Tuning a nanobody against a RelE/StbE family toxin

The starting design is a nanobody modelled against a largely helical patch of a RelE/StbE family addiction module toxin from Treponema.

Target: MANNWIVEFYETKAGEKPSLDFINTLEIKLKAKVFRDLGLLENKGNELRLPYSQHIDDGIFELRTIQGNNIVRHLYFFIIEKKIIITHGFRKKTQKTPLSEIQRAKDYRTDYLNRNLEAGGKK

Starting binder: QVQLQESGGGLVQPGGSLRLSCAASGSVSSSSLMGWYRQAPGKQREPVAISIGEDITLYAEPVKGRFTISRDNAQNKVYLQMNSLKPEDTAVYYCWLEDLLTQEESWGQGTQVTVSS

The predicted pose of the binder on its target:
């Protein structure tokens, strides 16, 4: 099988895209590095490692983008068919990813999977 | 190790156009960041336009709608089409690349753009 991954931004039921909204708040160079790191994720998928990515908790992964003193994180998860769903991004304020951000990603994952006919119901 | 060479700068009247070119030599990944920065006299070097891969381009607010970055990955070149030039665009323009794997930055020597009547 080809090593081609599809990266998608999670969309709420209301049509909001939390990750894209966050990315659009970033200054141009940091935004560019986020898109570069998303490109690395699309290319490498589950093979992406530190310093770019790590597993955080229960299938939630963290993409790490650093530009000087600016550090942003994007949380994501994998689904079938080599798909990666980016739930949201945030600025790093503490060394460990806050439990609230992890829970937010899990809540978004639950919402995505409850509409799961997208991933499973097509078969 | 990447070396960058700019060309295409010069003197132009307000409202005019210029096209900058930058050739990269050495090993350049198609996923590397390439783009243009500029530095006006007495100011800090600032980003102007950045190309990410094949499809994504980002622009600084003062140049949106007037400048277009494009990239030729086969030839390892990046271009900046500058239209509707204003005196405020007067600066040395630097080609810039950040390597995908090492995150090392490479800079060209710069090309002067002067917008003056």
């Amino acid at each position: 099988m080809a090593n081609n991954w599809i990266v998608e931004f999670y969309e709420t039921k209301a049509g909001e895209k939390p990750s894209l909204d966050f990315i659009n708040t970033l200054e141009i160079k940091l935004k560019a590095k986020v898109f570069r790191d998303l490109g690395l994720l699309e290319n490498k998928g589950n093979e992406l490692r530190l310093p770019y990515s790590q597993h955080i908790d229960d299938g939630i992964f963290e993409l790490r983008t650093i530009q000087g003193n600016n550090i942003v994180r994007h949380l994501y998860f994998f689904i079938i068919e080599k798909k990666i769903i980016i739930t949201h991004g945030f600025r790093k304020k503490t060394q460990k990813t806050p439990l609230s951000e992890i829970q937010r990603a899990k809540d978004y994952r639950t919402d995505y999977l409850n509409r799961n006919l997208e991933a499973g119901g097509k078969k | 190790q990447v070396q960058l060479q700019e060309s295409g700068g010069g003197l132009v009247q307000p409202g005019g156009s210029l096209r900058l070119s930058c050739a990269a030599s050495g090993s350049v990944s198609s996923s590397s960041l390439m783009g243009w920065y500029r530095q006006a006299p007495g100011k800090q070097r600032e980003p102007v336009a950045i190309s990410i891969g094949e499809d994504i381009t980002l622009y600084a607010e003062p140049v949106k709608g007037r400048f277009t970055i494009s990239r030729d990955n086969a030839q390892n070149k990046v271009y900046l089409q500058m239209n509707s030039l204003k005196p405020e665009d007067t600066a040395v323009y630097y080609c810039w690349l950040e390597d995908l794997l090492t995150q090392e930055e490479s800079w060209g020597q710069g090309t002067q753009v002067t917008v003056s009547s």

All structures and outcomes here are computed rather than measured, so real binding may differ. Numbering is sequential along each chain, with no antibody scheme.

The binder's Ile50, Ile52, Ile56 and Leu58, in CDR2, cover a hydrophobic surface formed by target Ile28, Ala32 and Phe35. Its CDR1 Leu33 lies against target Ala32, Lys33 and Arg36. From CDR3, Glu98 forms salt bridges with target Lys33 and Arg36, Glu105 pairs with target Lys29, and Leu100 reaches target Arg36, Leu40 and Tyr52. Each round is built on, and compared with, the best design so far, called the parent sequence.

1. Q: Does predicted binding survive the swap of binder Glu98 to Met intact? A: No, it weakens sharply. Glu98 pairs with target Lys33 and Arg36, whereas the variant cannot be placed reliably. The likely reason is that methionine offers this basic patch neither a charge nor good hydrogen bonds. The parent sequence stands.

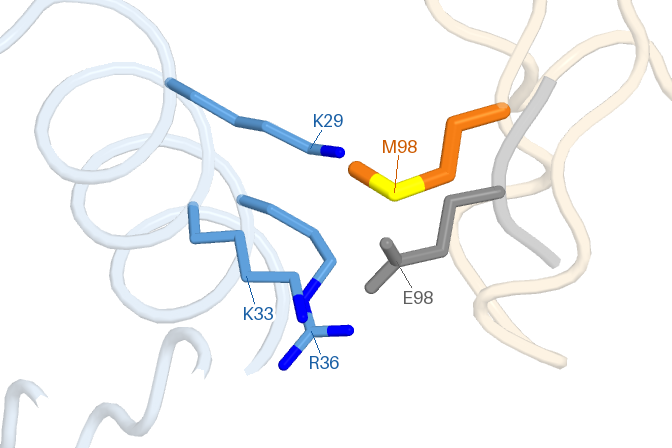
Binder Glu98 (gray) to Met (orange), with target Lys29, Lys33 and Arg36 in blue. Here and below, any dashes link polar atoms that lie close in one sampled model; a bond that most other predictions lack is treated as absent in the text.

2. Q: How should we categorise binder Ser31 to Phe: affinity-enhancing, affinity-reducing or affinity-neutral? A: Affinity-enhancing, by prediction. Serine only grazes target Arg36, while phenylalanine rests against target Gly39, Leu40 and Asn43. This added packing seems to outweigh losing binder Glu98's salt bridge to target Arg36 and binder Gln103's hydrogen bond to target Lys33. The swap is carried forward.

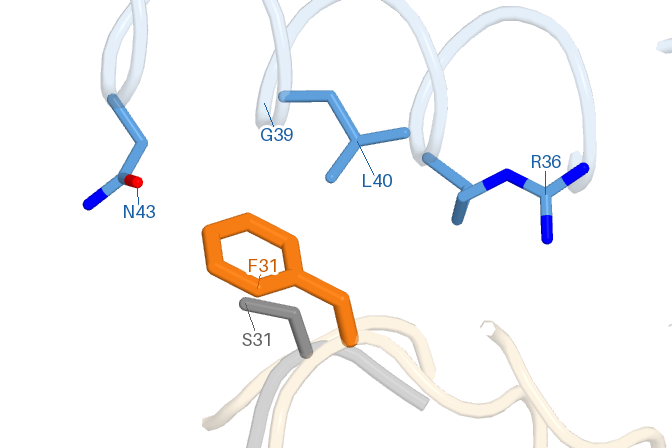
Binder Ser31 to Phe, with target Arg36, Gly39, Leu40 and Asn43.

3. Q: If we swap binder Ile52 to Trp, do we lose affinity? A: Yes, predicted affinity falls steeply. Isoleucine sits against target Ala32 and Arg36, and with tryptophan no dependable binding arrangement emerges. The indole ring is probably too bulky so close to the helix. The swap is dropped.

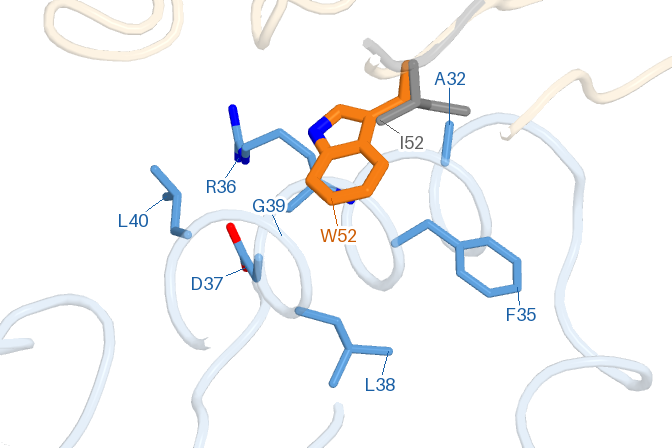
Binder Ile52 to Trp, with target Ala32 and Phe35 through Leu40.

4. Q: With Leu58 to Tyr and Leu100 to Ala, is the binder a weaker or stronger partner? A: Much weaker, the prediction suggests. Binder Leu58 nestles among target Ile28, Lys31, Ala32 and Phe35, and binder Leu100 against target Arg36 and Leu40. The variant's position is uncertain. Crowding at the first site, lost packing at the second, or both could be responsible. Neither swap is kept.

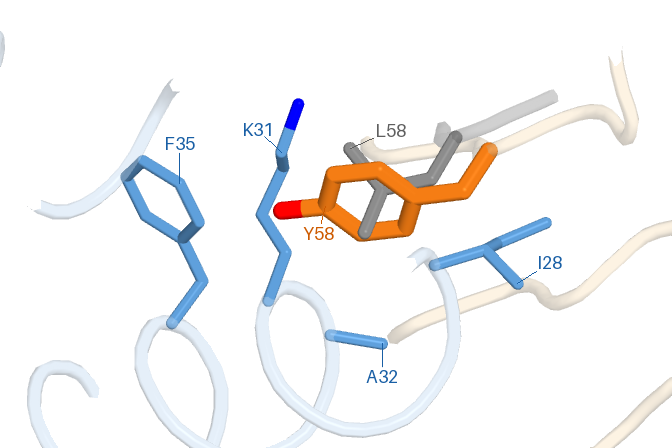
Binder Leu58 to Tyr, with target Ile28, Lys31, Ala32 and Phe35.

5. Q: What consequence do binder Asp55 to Gly, Ile56 to Leu and Leu100 to Tyr have for binding? A: Predicted binding becomes stronger. Position 55 makes no lasting target contact before or after, and position 56 stays on target Phe35. Binder Tyr100 trades packing against target Arg36 for packing and a backbone hydrogen bond with target Tyr52, while retaining target Leu40. Elsewhere, binder Ile52 gains target Phe35 and binder Phe31 loses target Gly39. The aromatic contact may help, but no swap is tested alone. All three enter the parent sequence.

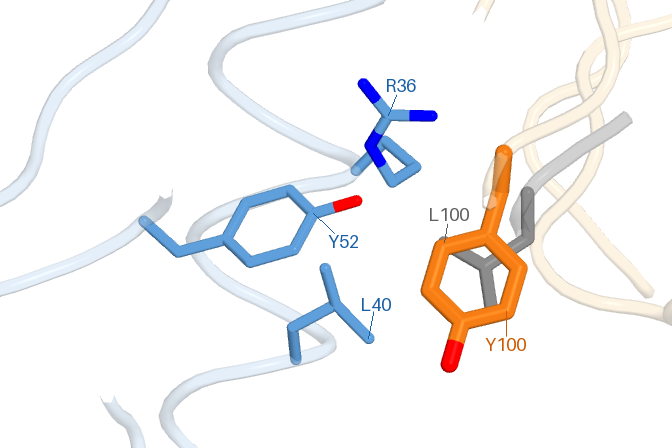
Binder Leu100 to Tyr, with target Arg36, Leu40 and Tyr52.

6. Q: Does modelled binding come through binder Ile50 to Thr and Leu56 to Tyr intact? A: No, it weakens greatly. The isoleucine covers target Ile28, Lys29 and Ala32, the leucine meets target Phe35, and the variant finds no convincing fit. Both swaps bring hydroxyls to a mostly greasy surface, so either could be costly. Both are discarded.

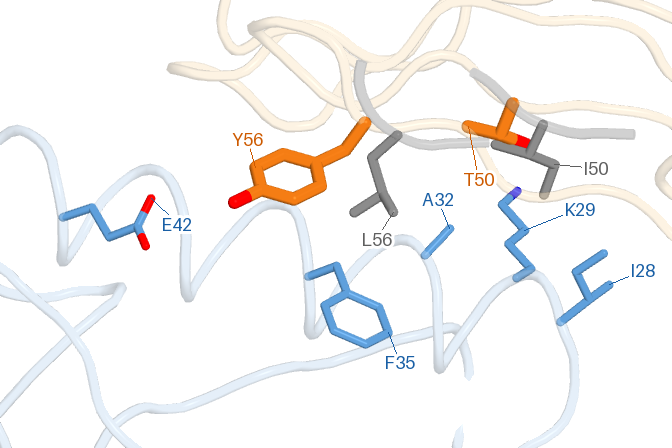
Binder Ile50 to Thr and Leu56 to Tyr, with target Ile28, Lys29, Ala32 and Phe35.

7. Q: Is binder Leu33 to Asp affinity-enhancing, affinity-reducing or affinity-neutral? A: Strongly affinity-reducing, as computed. Leucine lies along target Lys33 and Arg36, and aspartate leaves the complex poorly defined. An acid might seem suited to those neighbours, but their hydrocarbon stems probably need a nonpolar partner here. Leucine stays.

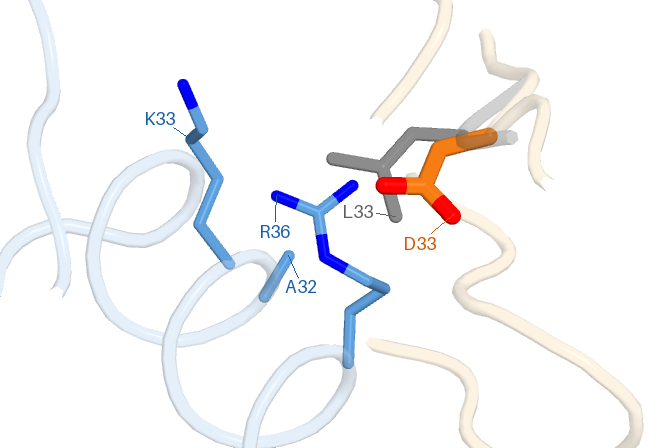
Binder Leu33 to Asp, with target Ala32, Lys33 and Arg36.

8. Q: If we swap binder Leu33 to Val, Ile50 to Leu and Glu98 to Asn, do we lose affinity? A: Yes, expected affinity falls a long way. The old residues all grip the target helix, with Glu98 now bridging target Lys29 and Lys33. The variant docks differently: its Val33 has no steady partner, its Leu50 meets target Leu117 and Gly120, and its Asn98 meets target Ile80. Altered side-chain shapes may spoil the original fit, though no single swap can be blamed. The parent sequence is unchanged.

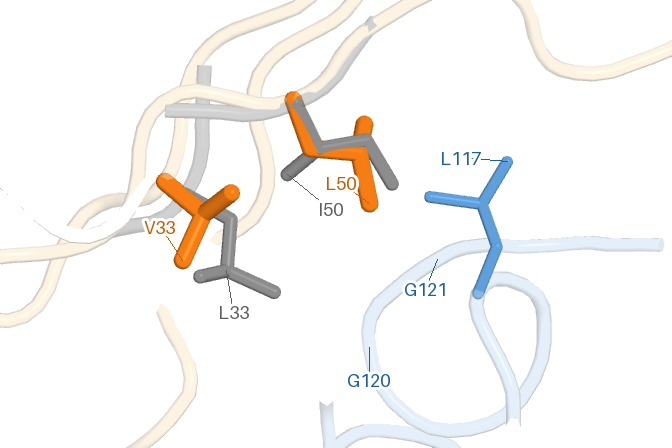
Binder Ile50 to Leu and Leu33 to Val, with target Leu117, Gly120 and Gly121.

9. Q: Is the binder with Leu33 to Phe a weaker or stronger partner? A: Far weaker, it appears from the model. Leucine's packing against target Lys33 and Arg36 gives way to an uncertain placement. Phenylalanine is hydrophobic too, so size and shape presumably matter as well. The swap is set aside.

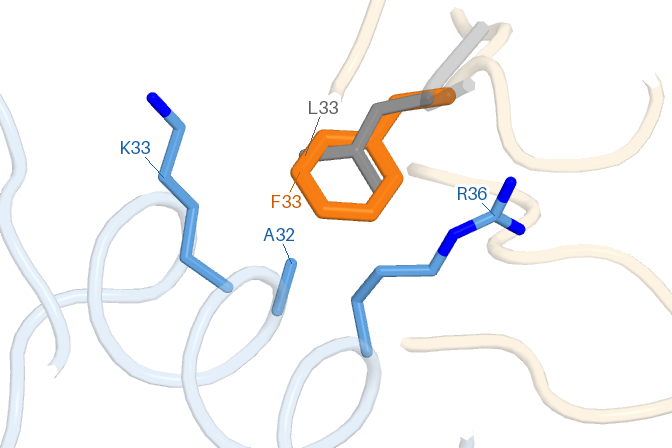
Binder Leu33 to Phe, with target Ala32, Lys33 and Arg36.

10. Q: What do binder Ile50 to Lys and Leu56 to Tyr do to binding? A: Computed binding becomes much weaker. The parent residues cover target Ile28, Lys29, Ala32 and Phe35, while the variant has no reliable seat. The new lysine may be repelled by target Lys29, but the tyrosine, shared with round 6, could explain both results. Neither is retained.

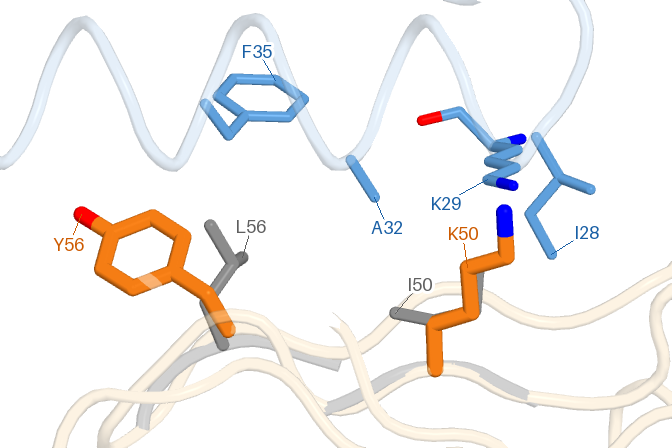
Binder Leu56 to Tyr and Ile50 to Lys, with target Ile28, Lys29, Ala32 and Phe35.

11. Q: Does predicted binding survive binder Leu33 to Gln, Ile52 to Phe and Leu58 to Tyr? A: No, it weakens severely. Together the original side chains line the target helix from Ile28 to Arg36, and their replacements yield no trustworthy complex. Added polarity or aromatic bulk could each disturb that close fit. The parent sequence stands.

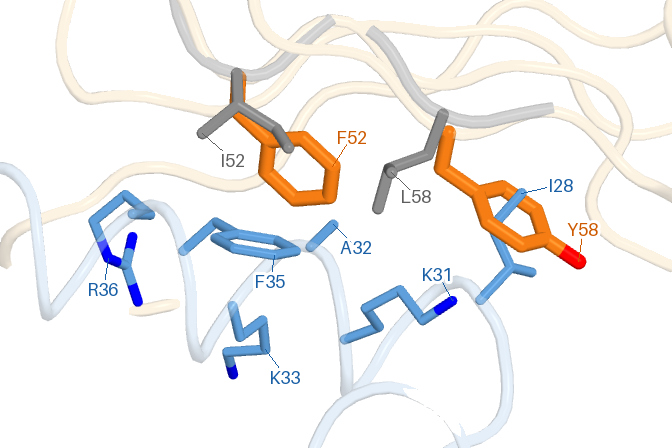
Binder Ile52 to Phe and Leu58 to Tyr, with target Ile28, Lys31, Ala32, Lys33, Phe35 and Arg36.

12. Q: Where does binder Phe31 to Ile belong: affinity-enhancing, affinity-reducing or affinity-neutral? A: Affinity-reducing, in the model. The ring lies on target Leu40 and Asn43, whereas isoleucine merely brushes target Arg36 and Leu40, probably for lack of reach. Binder Glu98 regains its salt bridge to target Arg36, apparently without making up the difference. Phenylalanine stays.

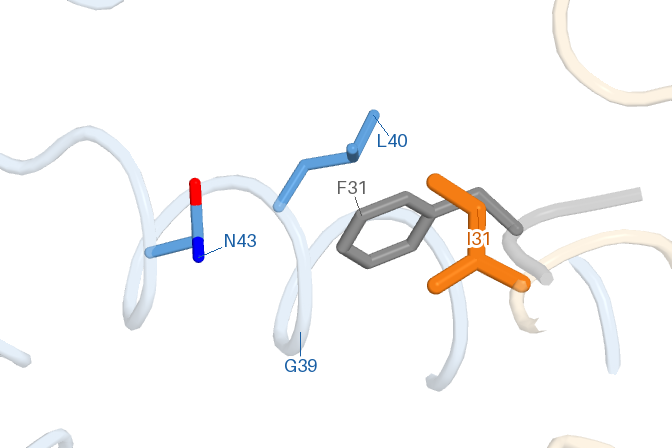
Binder Phe31 to Ile, with target Gly39, Leu40 and Asn43.

13. Q: If we swap binder Tyr100 to Ser and Glu105 to Arg, do we lose affinity? A: Yes, modelled affinity drops sharply. The tyrosine engages target Leu40 and Tyr52, the glutamate pairs with target Lys29, and the variant cannot be placed with confidence. Serine offers little packing surface and arginine reverses a complementary charge, so either may be responsible. Both are dropped.

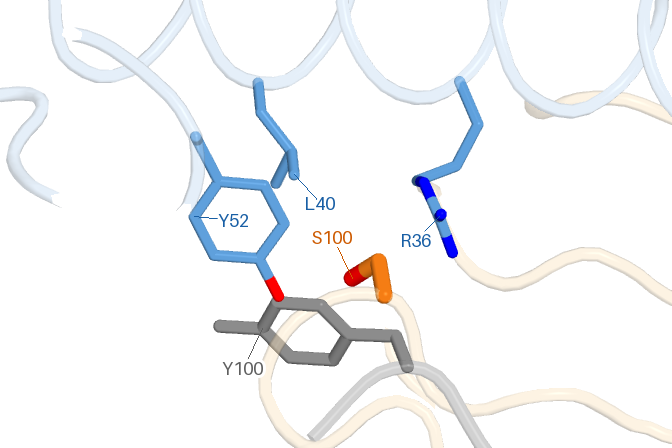
Binder Tyr100 to Ser, with target Arg36, Leu40 and Tyr52.

14. Q: With Glu98 to Asn and Glu105 to Asp, is the binder a weaker or stronger partner? A: Stronger, the prediction suggests. Position 98 exchanges salt bridges to target Lys29 and Lys33 for hydrogen bonding to target Arg36, partly through backbone, while binder Asp105 keeps the bridge to target Lys29. Binder Gln103 also bonds to target Arg36, and binder Ile50 leaves target Lys29. Position 98 evidently needs no charge in this setting, though neither swap can be credited alone. Both are carried forward.

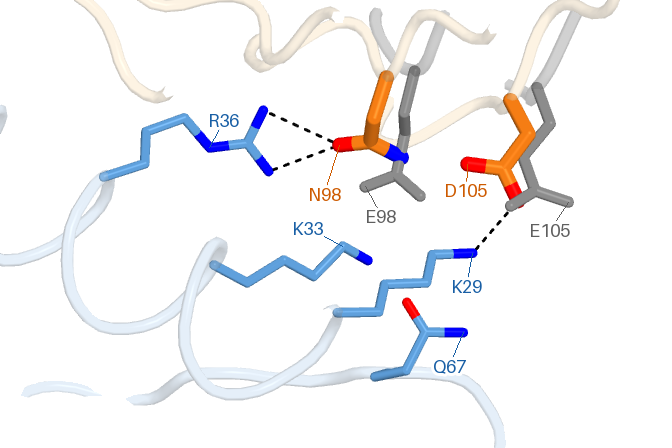
Binder Glu98 to Asn and Glu105 to Asp, with target Lys29, Lys33, Arg36 and Gln67.

15. Q: What consequence does binder Ser32 to Asp have for binding? A: Binding is predicted to strengthen. Old and new side chains alike only skim target Arg36, but binder Phe31 gains a backbone hydrogen bond to that arginine and loses target Gly39. Charge attraction or a loop shift may contribute, as the position's own contacts do not explain the gain. The swap is kept.

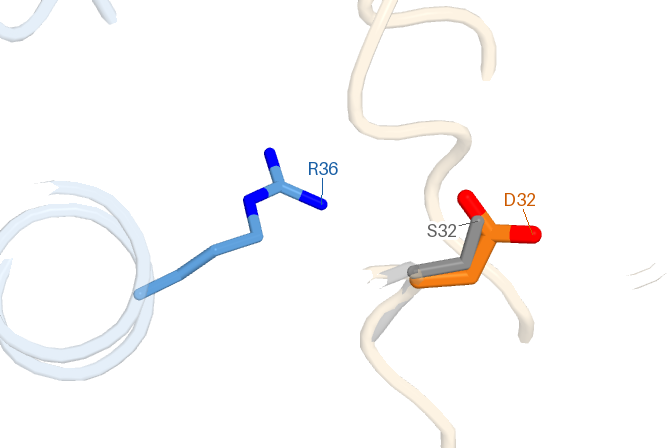
Binder Ser32 to Asp, with target Arg36.

16. Q: In this updated parent sequence, does predicted binding survive Leu33 to Phe intact? A: No, it again weakens greatly. Leucine fits against target Ala32, Lys33 and Arg36, while the variant has no well-defined position. The nearby changes seem to have made no room for a ring. Leucine stays.

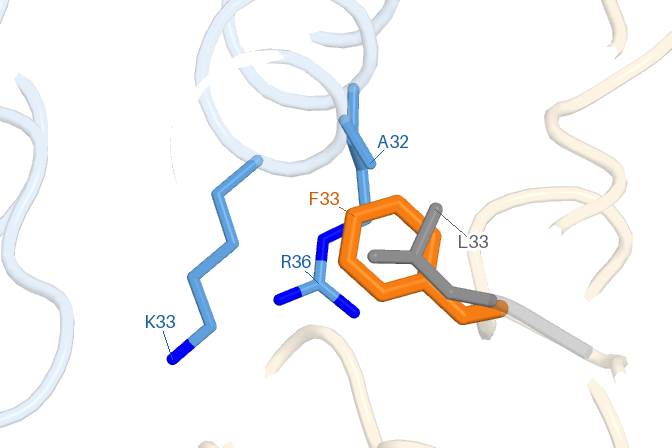
Binder Leu33 to Phe, with target Ala32, Lys33 and Arg36.

The best design comes from round 15 and is predicted to bind far better than the start. It carries Ser31 to Phe, Ser32 to Asp, Asp55 to Gly, Ile56 to Leu, Glu98 to Asn, Leu100 to Tyr and Glu105 to Asp.

Final binder: QVQLQESGGGLVQPGGSLRLSCAASGSVSSFDLMGWYRQAPGKQREPVAISIGEGLTLYAEPVKGRFTISRDNAQNKVYLQMNSLKPEDTAVYYCWLNDYLTQEDSWGQGTQVTVSS

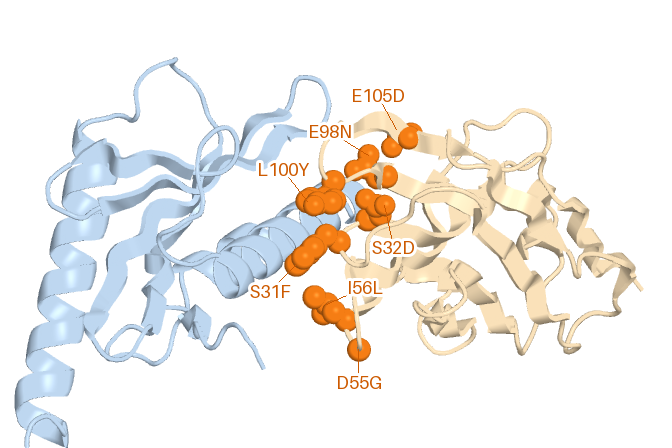
The final complex, with the target pale blue, the binder pale orange and side chains that differ from the start as orange spheres.

So what does this target want? The predictions favour a snug aliphatic surface against its helix, supplied by binder Leu33, Ile50, Ile52, Leu56 and Leu58, with binder Pro47 and Trp96 resting on target Ile28 and Lys29. They favour aromatic rings near target Leu40: binder Phe31 helps on its own, while binder Tyr100 comes from a combined swap. Around target Arg36 they favour hydrogen-bonding or acidic partners, here binder Asn98, Gln103 and nearby Asp32, and opposite target Lys29 an acid at binder position 105.

On the binder, the predictions argue against Asp or Phe at 33, Trp at 52, Met at 98 and Ile in place of Phe at 31. Polar residues at 50, tyrosine at 56 or 58, small residues at 100 and a positive charge at 105 also look unfavourable, though each is seen only alongside other swaps.